# Mutations in a helical minibinder against plant TOR kinase

A phenylalanine lies amid the leucines and valines of a largely helical site on the target, the serine/threonine-protein kinase TOR from land plants. The binder was a 70-residue miniprotein that faced this site with two helices. Every structure and binding effect described here was predicted by computation, and none was measured.

Target sequence: MATATQSIRFTGPASSTGASNLDTLNRVLADLCTRGHPKDGAAVALRKVVEEEARDLSGEAFSRFMDHLYDRITSLLESNEVAENLGALRAIDELIDVSIGENASKVSKFSNYMRIVFESKRERDILVLASVVLGHLARAGGAMTADEVERQIKSALEWLRGDRIDYRRFAAVLILKEMAENASTVFNVHVPDFVDAIWVALRDPSVDVRERAVEALRACLRVIEKRETRWRVQWYYRMFEATQEGLGKNAPIHSIHGSLLAVGELLRLVEFLNL

Starting binder: LSEEFERLQEDYDRKKREYDRLKREVRARQRRRGAGDFSDAEYQELLDFYLRDIKPILRRMMEVFRELSR

Backbone model:
Amino acid sequence: MATATQSIRFTGPASSTGASNLDTLNRVLADLCTRGHPKDGAAVALRKVVEEEARDLSGEAFSRFMDHLYDRITSLLESNEVAENLGALRAIDELIDVSIGENASKVSKFSNYMRIVFESKRERDILVLASVVLGHLARAGGAMTADEVERQIKSALEWLRGDRIDYRRFAAVLILKEMAENASTVFNVHVPDFVDAIWVALRDPSVDVRERAVEALRACLRVIEKRETRWRVQWYYRMFEATQEGLGKNAPIHSIHGSLLAVGELLRLVEFLNL
Amino acid sequence: LSEEFERLQEDYDRKKREYDRLKREVRARQRRRGAGDFSDAEYQELLDFYLRDIKPILRRMMEVFRELSR
């Protein structure tokens, strides 16, 4: 029967179904973008709309629906309003696990959006949420995201080594933390480069960067412990030596603070293992 | 910073000099062995000094720093 195989939805006059579905999507997206926090149930409602359309539309009609949704997400990411940027990120995060046929295209688009966000946004709240979304994307994508994960790790390490802009360094430590937690196999290749680069961030003039760098260090230490049980004395020696470089008599306060935070993380692991 | 923190920095500096002396002795042994790196036992010897003599100072410095940065 044509209605069972149609590329369009029919609930009354044939044309009203398409308009109603887009109106529902637009309302749900607006609910994700409210100031402070999204309206209750907005993320669940988005997931339900997409799941229903994936189930009920033909492949071509669903592809057009998703193209519209991707365009709306892109528009929200490009907005000058922080609440709309956050709403777009919440939409991406909810849709990561939604089954929509070929996940490779979805994962590829979301990966590209995340790269653009980190290259263009500077607001702390946006960068924090974007890093969480990137972590979830990497975990859900597995091997499909491996090249993008490696690109993100390399870019973050470059930002740590030489970037004078604090929100770049802030984004870098957030990315590295999430990759260590959610993509540890790919991250493990870059552990030596991370260990060399993290000290600048741990001693950053910005307290926000120092605190997030501690979280990234903690995540990296878990990767090291999981992979390198026999070598751990050598790694601890190397890291304790690096902390001492920041504790000299004339060291700036931010160097002292970051070095002490790193010592705290190293001692926590040593006590766990040696007690 | 506070007077207590300055005393802790002096204690740290003293222990750091003791550590550096130990490290030079351990490195001399490593060189006599013709090795490119410390052995695991040599790494552990340095780590044991750190945990025994430096760690208590650093823990107290962390506590005092948190109180001052409140």

Each mutant was made from the reference, the best design up to that point, and compared with it. Residues numbered up to 70 are the binder's, and those above 230 are the target's.

## 1. Tyr43 to Phe

Tyr43, in the binder's second helix, lay against target residues Val233, Gln234 and Tyr237. Changing it to Phe left the ranking about the same, and the starting design remained the reference. Phe43 still met Gln234 and Tyr237, though not Val233, suggesting that the hydroxyl contributed little.

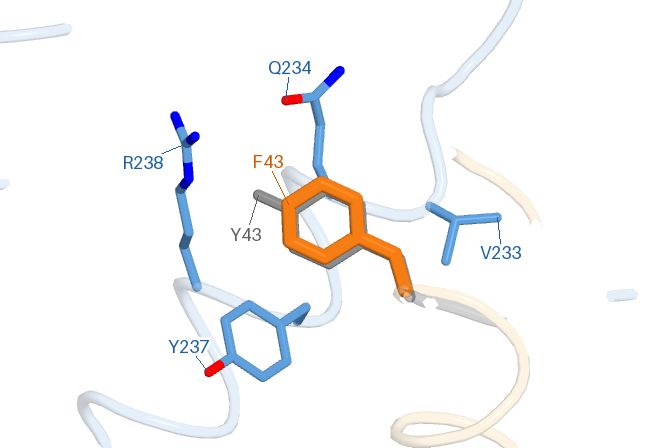
Tyr43 to Phe beside Val233, Gln234 and Tyr237, with the old side chain gray, the new one orange and target residues blue. Dashes in these pictures mark polar contacts in a single prediction; some don't hold up in repeat predictions, and the text doesn't count them.

## 2. Asp13 to Trp and Arg27 to Pro

Both mutations fell in the first helix, where Asp13 only grazed the target's Lys249 and Arg27 had no lasting contact. The mutant ranked far worse and was discarded. No reliable binding arrangement was predicted. Proline may have disrupted the helix, or tryptophan may have crowded the interface edge, but the effects were not separated.

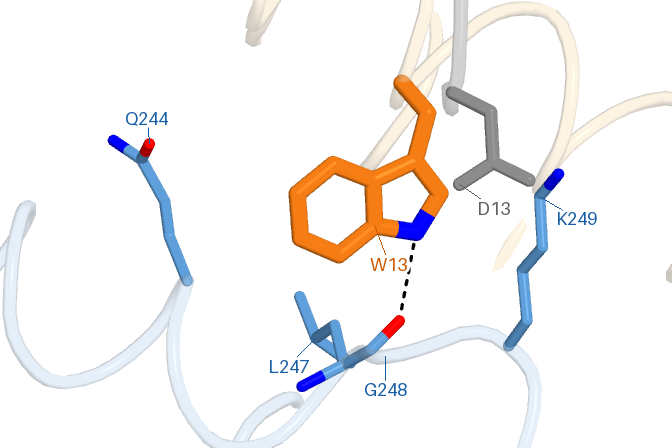
Asp13 to Trp near target residues Leu247, Gly248 and Lys249.

## 3. Tyr43 to Phe and Met62 to Ile

The mutation of Tyr43, beside Val233, Gln234 and Tyr237, was repeated along with one at Met62, which touched the target's Leu260 from the second helix. The modelled interface was essentially unchanged, so the reference stood. Phe43 again lost Val233, while Ile62 retained Leu260, which apparently accepted either hydrophobic partner.

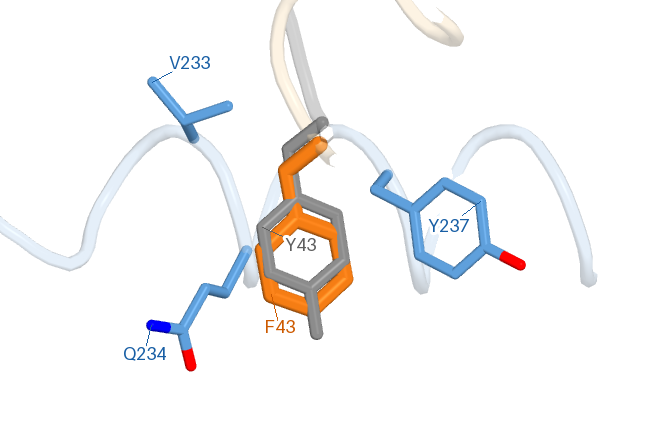
Tyr43 to Phe with target residues Val233, Gln234 and Tyr237.

## 4. Lys55 to Arg and Leu58 to Tyr

In the second helix, Lys55 rested on the target's Leu267 and formed a salt bridge with Glu271, while Leu58 touched Val263. The modelled interface improved, and this mutant became the reference.

Arg55 preserved both lysine interactions, and Tyr58 reached Phe240, Leu247 and Leu267 as well as Val263. Elsewhere, binder Phe5 gained Ile256 and Leu260, Gln44 replaced Tyr43 against Val233, and Phe38 largely withdrew from Tyr237. The larger ring plausibly filled the hydrophobic surface more completely, although neither mutation was made alone.

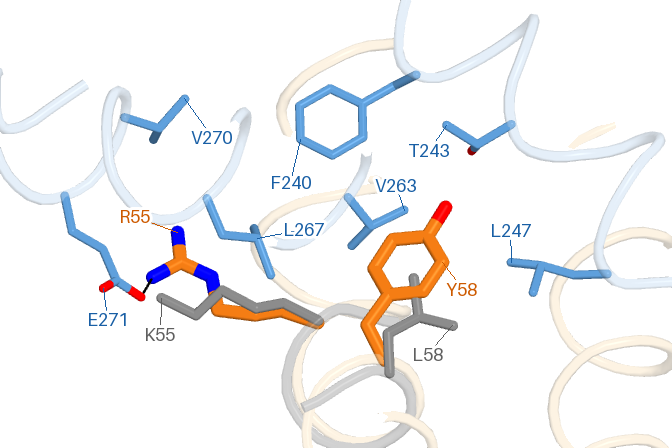
Leu58 to Tyr and Lys55 to Arg among target residues Phe240, Leu247, Val263, Leu267 and Glu271.

## 5. Met62 to Gln

Met62, now touching the target's Leu260 and Gly264, was exchanged for a polar residue of similar length. The mutant ranked level with the reference and was not adopted. Gln62 stayed against Leu260 and hydrogen-bonded to its backbone, and binder Arg59 gained contact with Leu267. These interactions may have offset the loss of hydrophobic character.

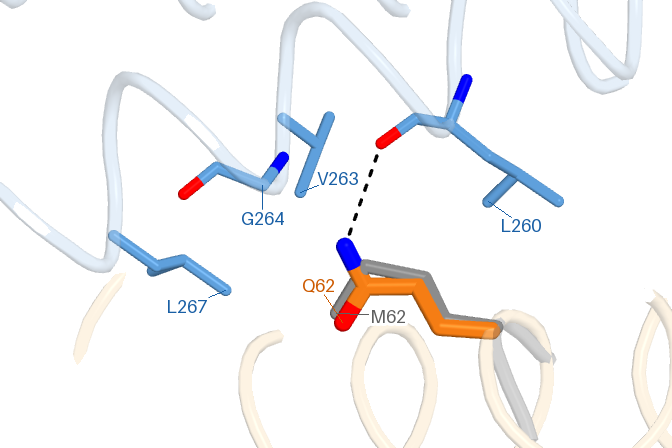
Met62 to Gln beside target residues Leu260, Val263 and Gly264.

## 6. Asp40 to Tyr, Gln44 to His, Tyr58 to Phe and Met62 to Asp

Along the second helix, Asp40 brushed the target's Gln234, Gln44 met Val233, Tyr58 lay among Phe240, Leu247, Val263 and Leu267, and Met62 covered Leu260 and Gly264. Together the mutations ranked far worse and were dropped. The binder could not be placed with confidence. A carboxylate beside Leu260 may have been costly, but this mutant could not single out a cause.

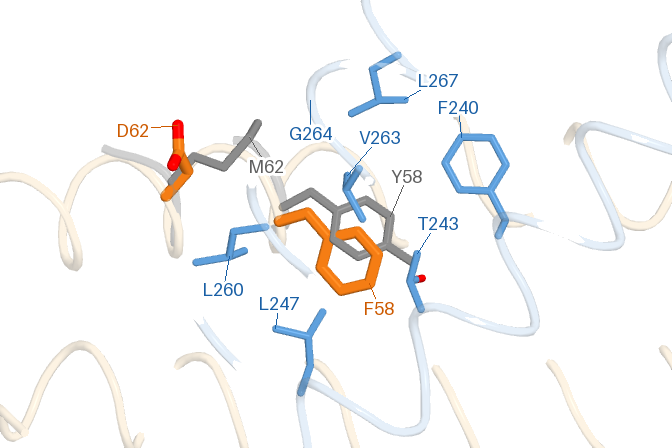
Tyr58 to Phe and Met62 to Asp near target residues Phe240, Leu247, Leu260, Val263 and Leu267.

## 7. Tyr58 to Phe

This mutation removed only the hydroxyl of Tyr58, the binder's ring against Phe240, Leu247, Val263 and Leu267. The modelled interface deteriorated sharply, and Tyr58 was kept. No dependable complex emerged, so this change alone could have accounted for the previous result. The contacts did not explain it: the hydroxyl had no evident hydrogen bond to the target in the reference, and leucine had served in the starting design.

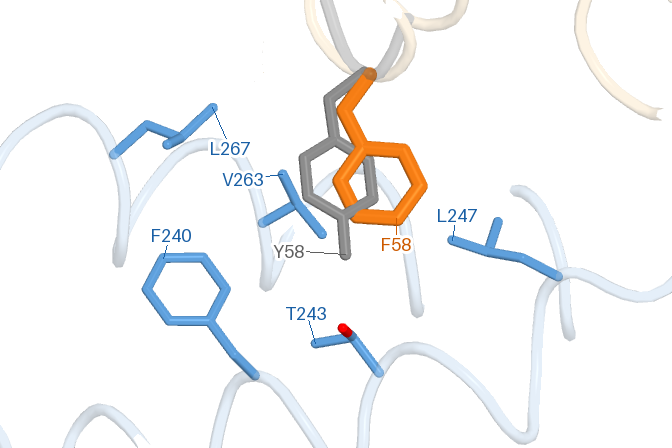
Tyr58 to Phe amid target residues Phe240, Thr243, Leu247, Val263 and Leu267.

## 8. Gln44 to Asn, Leu46 to Phe, Leu51 to Arg and Arg55 to Lys

On the second helix, Gln44 touched the target's Val233, Leu46 met Tyr237, Leu51 contacted Phe240 and Val270, and Arg55 engaged Leu267 and Glu271. The combination ranked much worse, leaving the reference in place. Its position on the target was uncertain. Arg51 would have brought charge into a hydrophobic patch, a plausible cause that was not isolated.

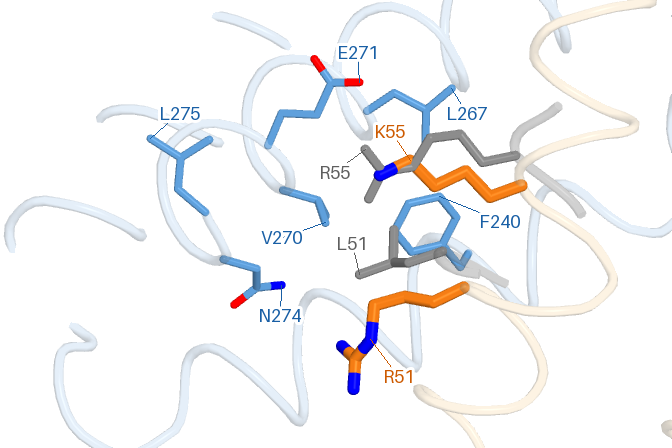
Arg55 to Lys and Leu51 to Arg near target residues Phe240, Leu267, Val270 and Glu271.

## 9. Asp13 to Glu, Lys23 to Glu, Phe38 to Ile and Leu47 to Ile

Asp13 lightly touched the target's Gly248 and Lys249, and Phe38, in the binder's loop, skimmed Tyr237. Lys23, in the first helix, hydrogen-bonded to Tyr237 and paired with Glu241, while Leu47, in the second, lay on Tyr236 and Phe240. This mutant ranked far below the reference and was set aside. No convincing complex was predicted. Repulsion between Glu23 and Glu241 was one possible reason, though the other mutations may have contributed.

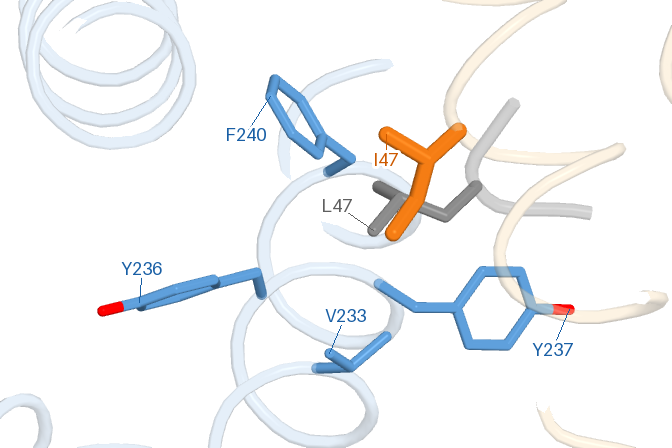
Leu47 to Ile beside target residues Val233, Tyr236, Tyr237 and Phe240.

## 10. Arg59 to Gly

Arg59 formed a salt bridge from the second helix to the target's Glu271. With glycine there, the modelled interface deteriorated severely, and arginine was retained. The mutant had no well-defined placement. Glycine both removes the charge pair and tends to destabilize helices, so either effect could have been responsible.

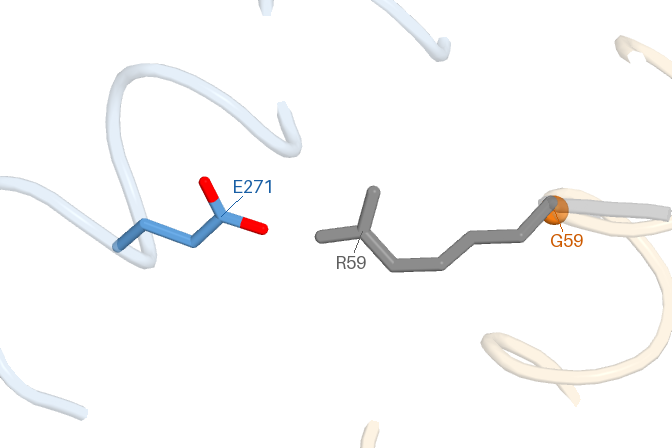
Arg59 to Gly opposite the target's Glu271.

## 11. Tyr43 to Ile and Arg55 to Lys

Tyr43 contacted the target's Gln234 and Tyr237, while Arg55 lay on Leu267 and paired with Glu271. The double mutant ranked far worse and was not carried forward.

Both new residues kept those partners, but Gln44 lost Val233, Leu47 lost Tyr236 and Leu51 lost Phe240, suggesting that the second helix sat less snugly. Loss of the ring at position 43 was a candidate cause. Lys55 had been workable in the starting design, but its reversion could not be excluded.

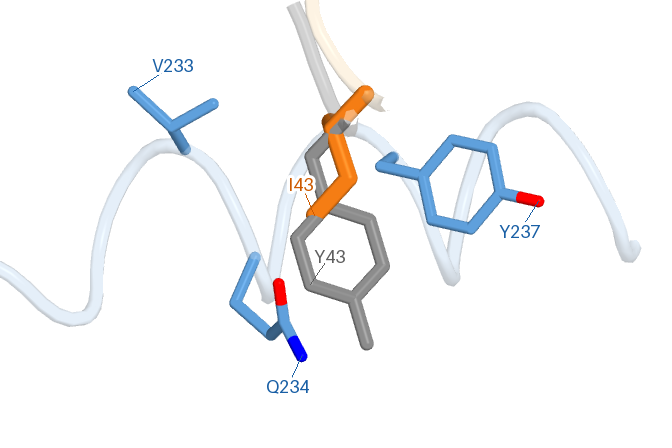
Tyr43 to Ile against target residues Val233, Gln234 and Tyr237.

## 12. Tyr50 to Phe

Tyr50, in the second helix, touched the target's Phe240 and Gln244 and hydrogen-bonded to the latter. Removing its hydroxyl improved the modelled interface, giving a new reference. Phe50 lost the hydrogen bond but kept both neighbours and added Glu241. Binder Tyr12 and Tyr19 also met Gln244, and Leu47 reached Val233. Closer packing probably outweighed the lost bond.

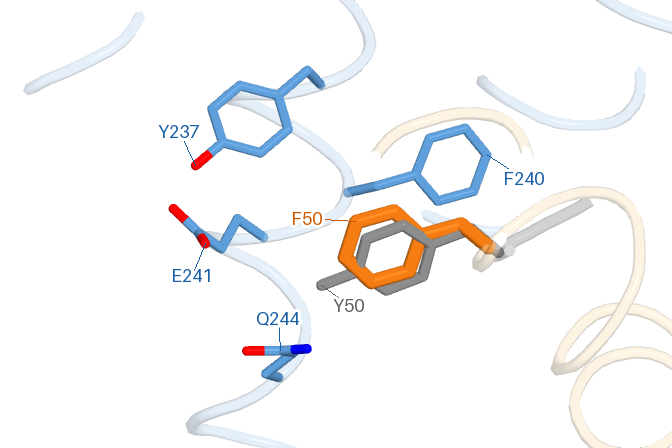
Tyr50 to Phe among target residues Tyr237, Phe240, Glu241 and Gln244.

## 13. Glu6 to Ser, Tyr12 to Phe, Ile54 to Met and Met62 to Ile

Glu6 in the first helix and Ile54 in the second had no persistent target contact. Tyr12 lay on Gln244 and Leu247, and Met62 on Leu260, Val263 and Gly264. The mutant ranked better, and all its mutations entered the reference.

Phe12 added Gly248, Ser6 grazed Lys249, Met54 brushed Gln244, and Ile62 kept only Leu260. New hydrogen bonds joined binder Gln9 to the Leu247 backbone and Tyr58 to Gln244, while Tyr19 left Gln244. A better fit in this region may explain the gain, but no single mutation could be credited.

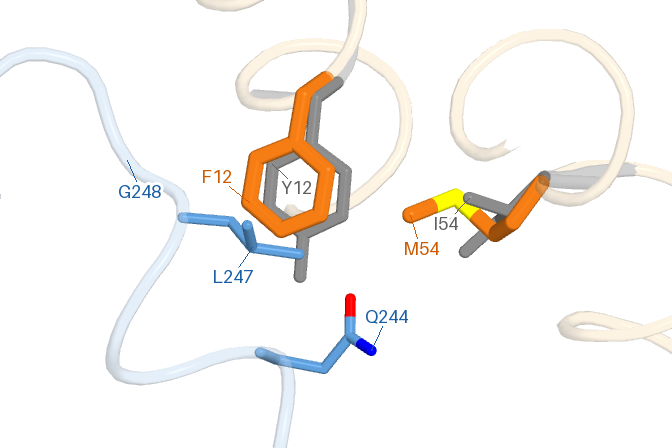
Tyr12 to Phe and Ile54 to Met near target residues Gln244, Leu247 and Gly248.

## 14. Glu10 to Asp and Asp53 to Glu

Glu10, in the first helix, formed a salt bridge with the target's Lys249, whereas Asp53, in the second, lacked a regular partner. Swapping the acids made no appreciable difference to the ranking, and the reference was retained. Asp10 kept the salt bridge, Glu53 remained unengaged, and binder Ser6 gained hydrogen bonds to Lys249. Either acid seemed able to reach the lysine.

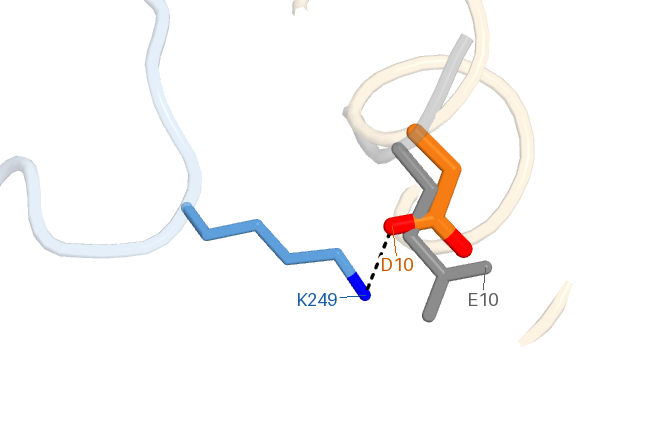
Glu10 to Asp beside the target's Lys249.

## The final design and what the target favors

Mutant 13 was best overall, ranking far better than the start with a confidently predicted interface. It carried Ser6, Phe12, Phe50, Met54, Arg55, Tyr58 and Ile62.

Final binder: LSEEFSRLQEDFDRKKREYDRLKREVRARQRRRGAGDFSDAEYQELLDFFLRDMRPIYRRMIEVFRELSR

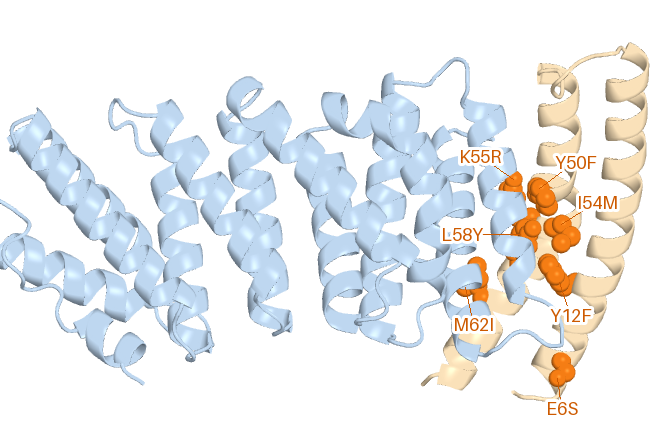
The final complex, with the target pale blue, the binder pale orange and side chains that differ from the start as orange spheres.

The predictions favored hydrophobic coverage of the target's Phe240 by binder Leu47, Phe50, Leu51 and Tyr58. Phenylalanine was preferred at position 50, but tyrosine at 58, where it finally hydrogen-bonded to Gln244. On the flanks, either ring suited position 43 beside Tyr237, Phe12 met Leu247, and Phe5, Met61, Ile62 and Phe65 covered Leu260. Position 62 accepted Met, Ile or Gln.

Around this core, the favored design paired opposite charges: Lys23 with the target's Glu241, Arg59 with Glu271, and an acid at position 10 with Lys249. Arg55 rested on Leu267. The predictions argued most directly against Phe58 and Gly59. Proline in a helix, charges facing hydrophobic patches, an acid at position 23 and isoleucine at 43 were also suspect, though each was tested only alongside other mutations.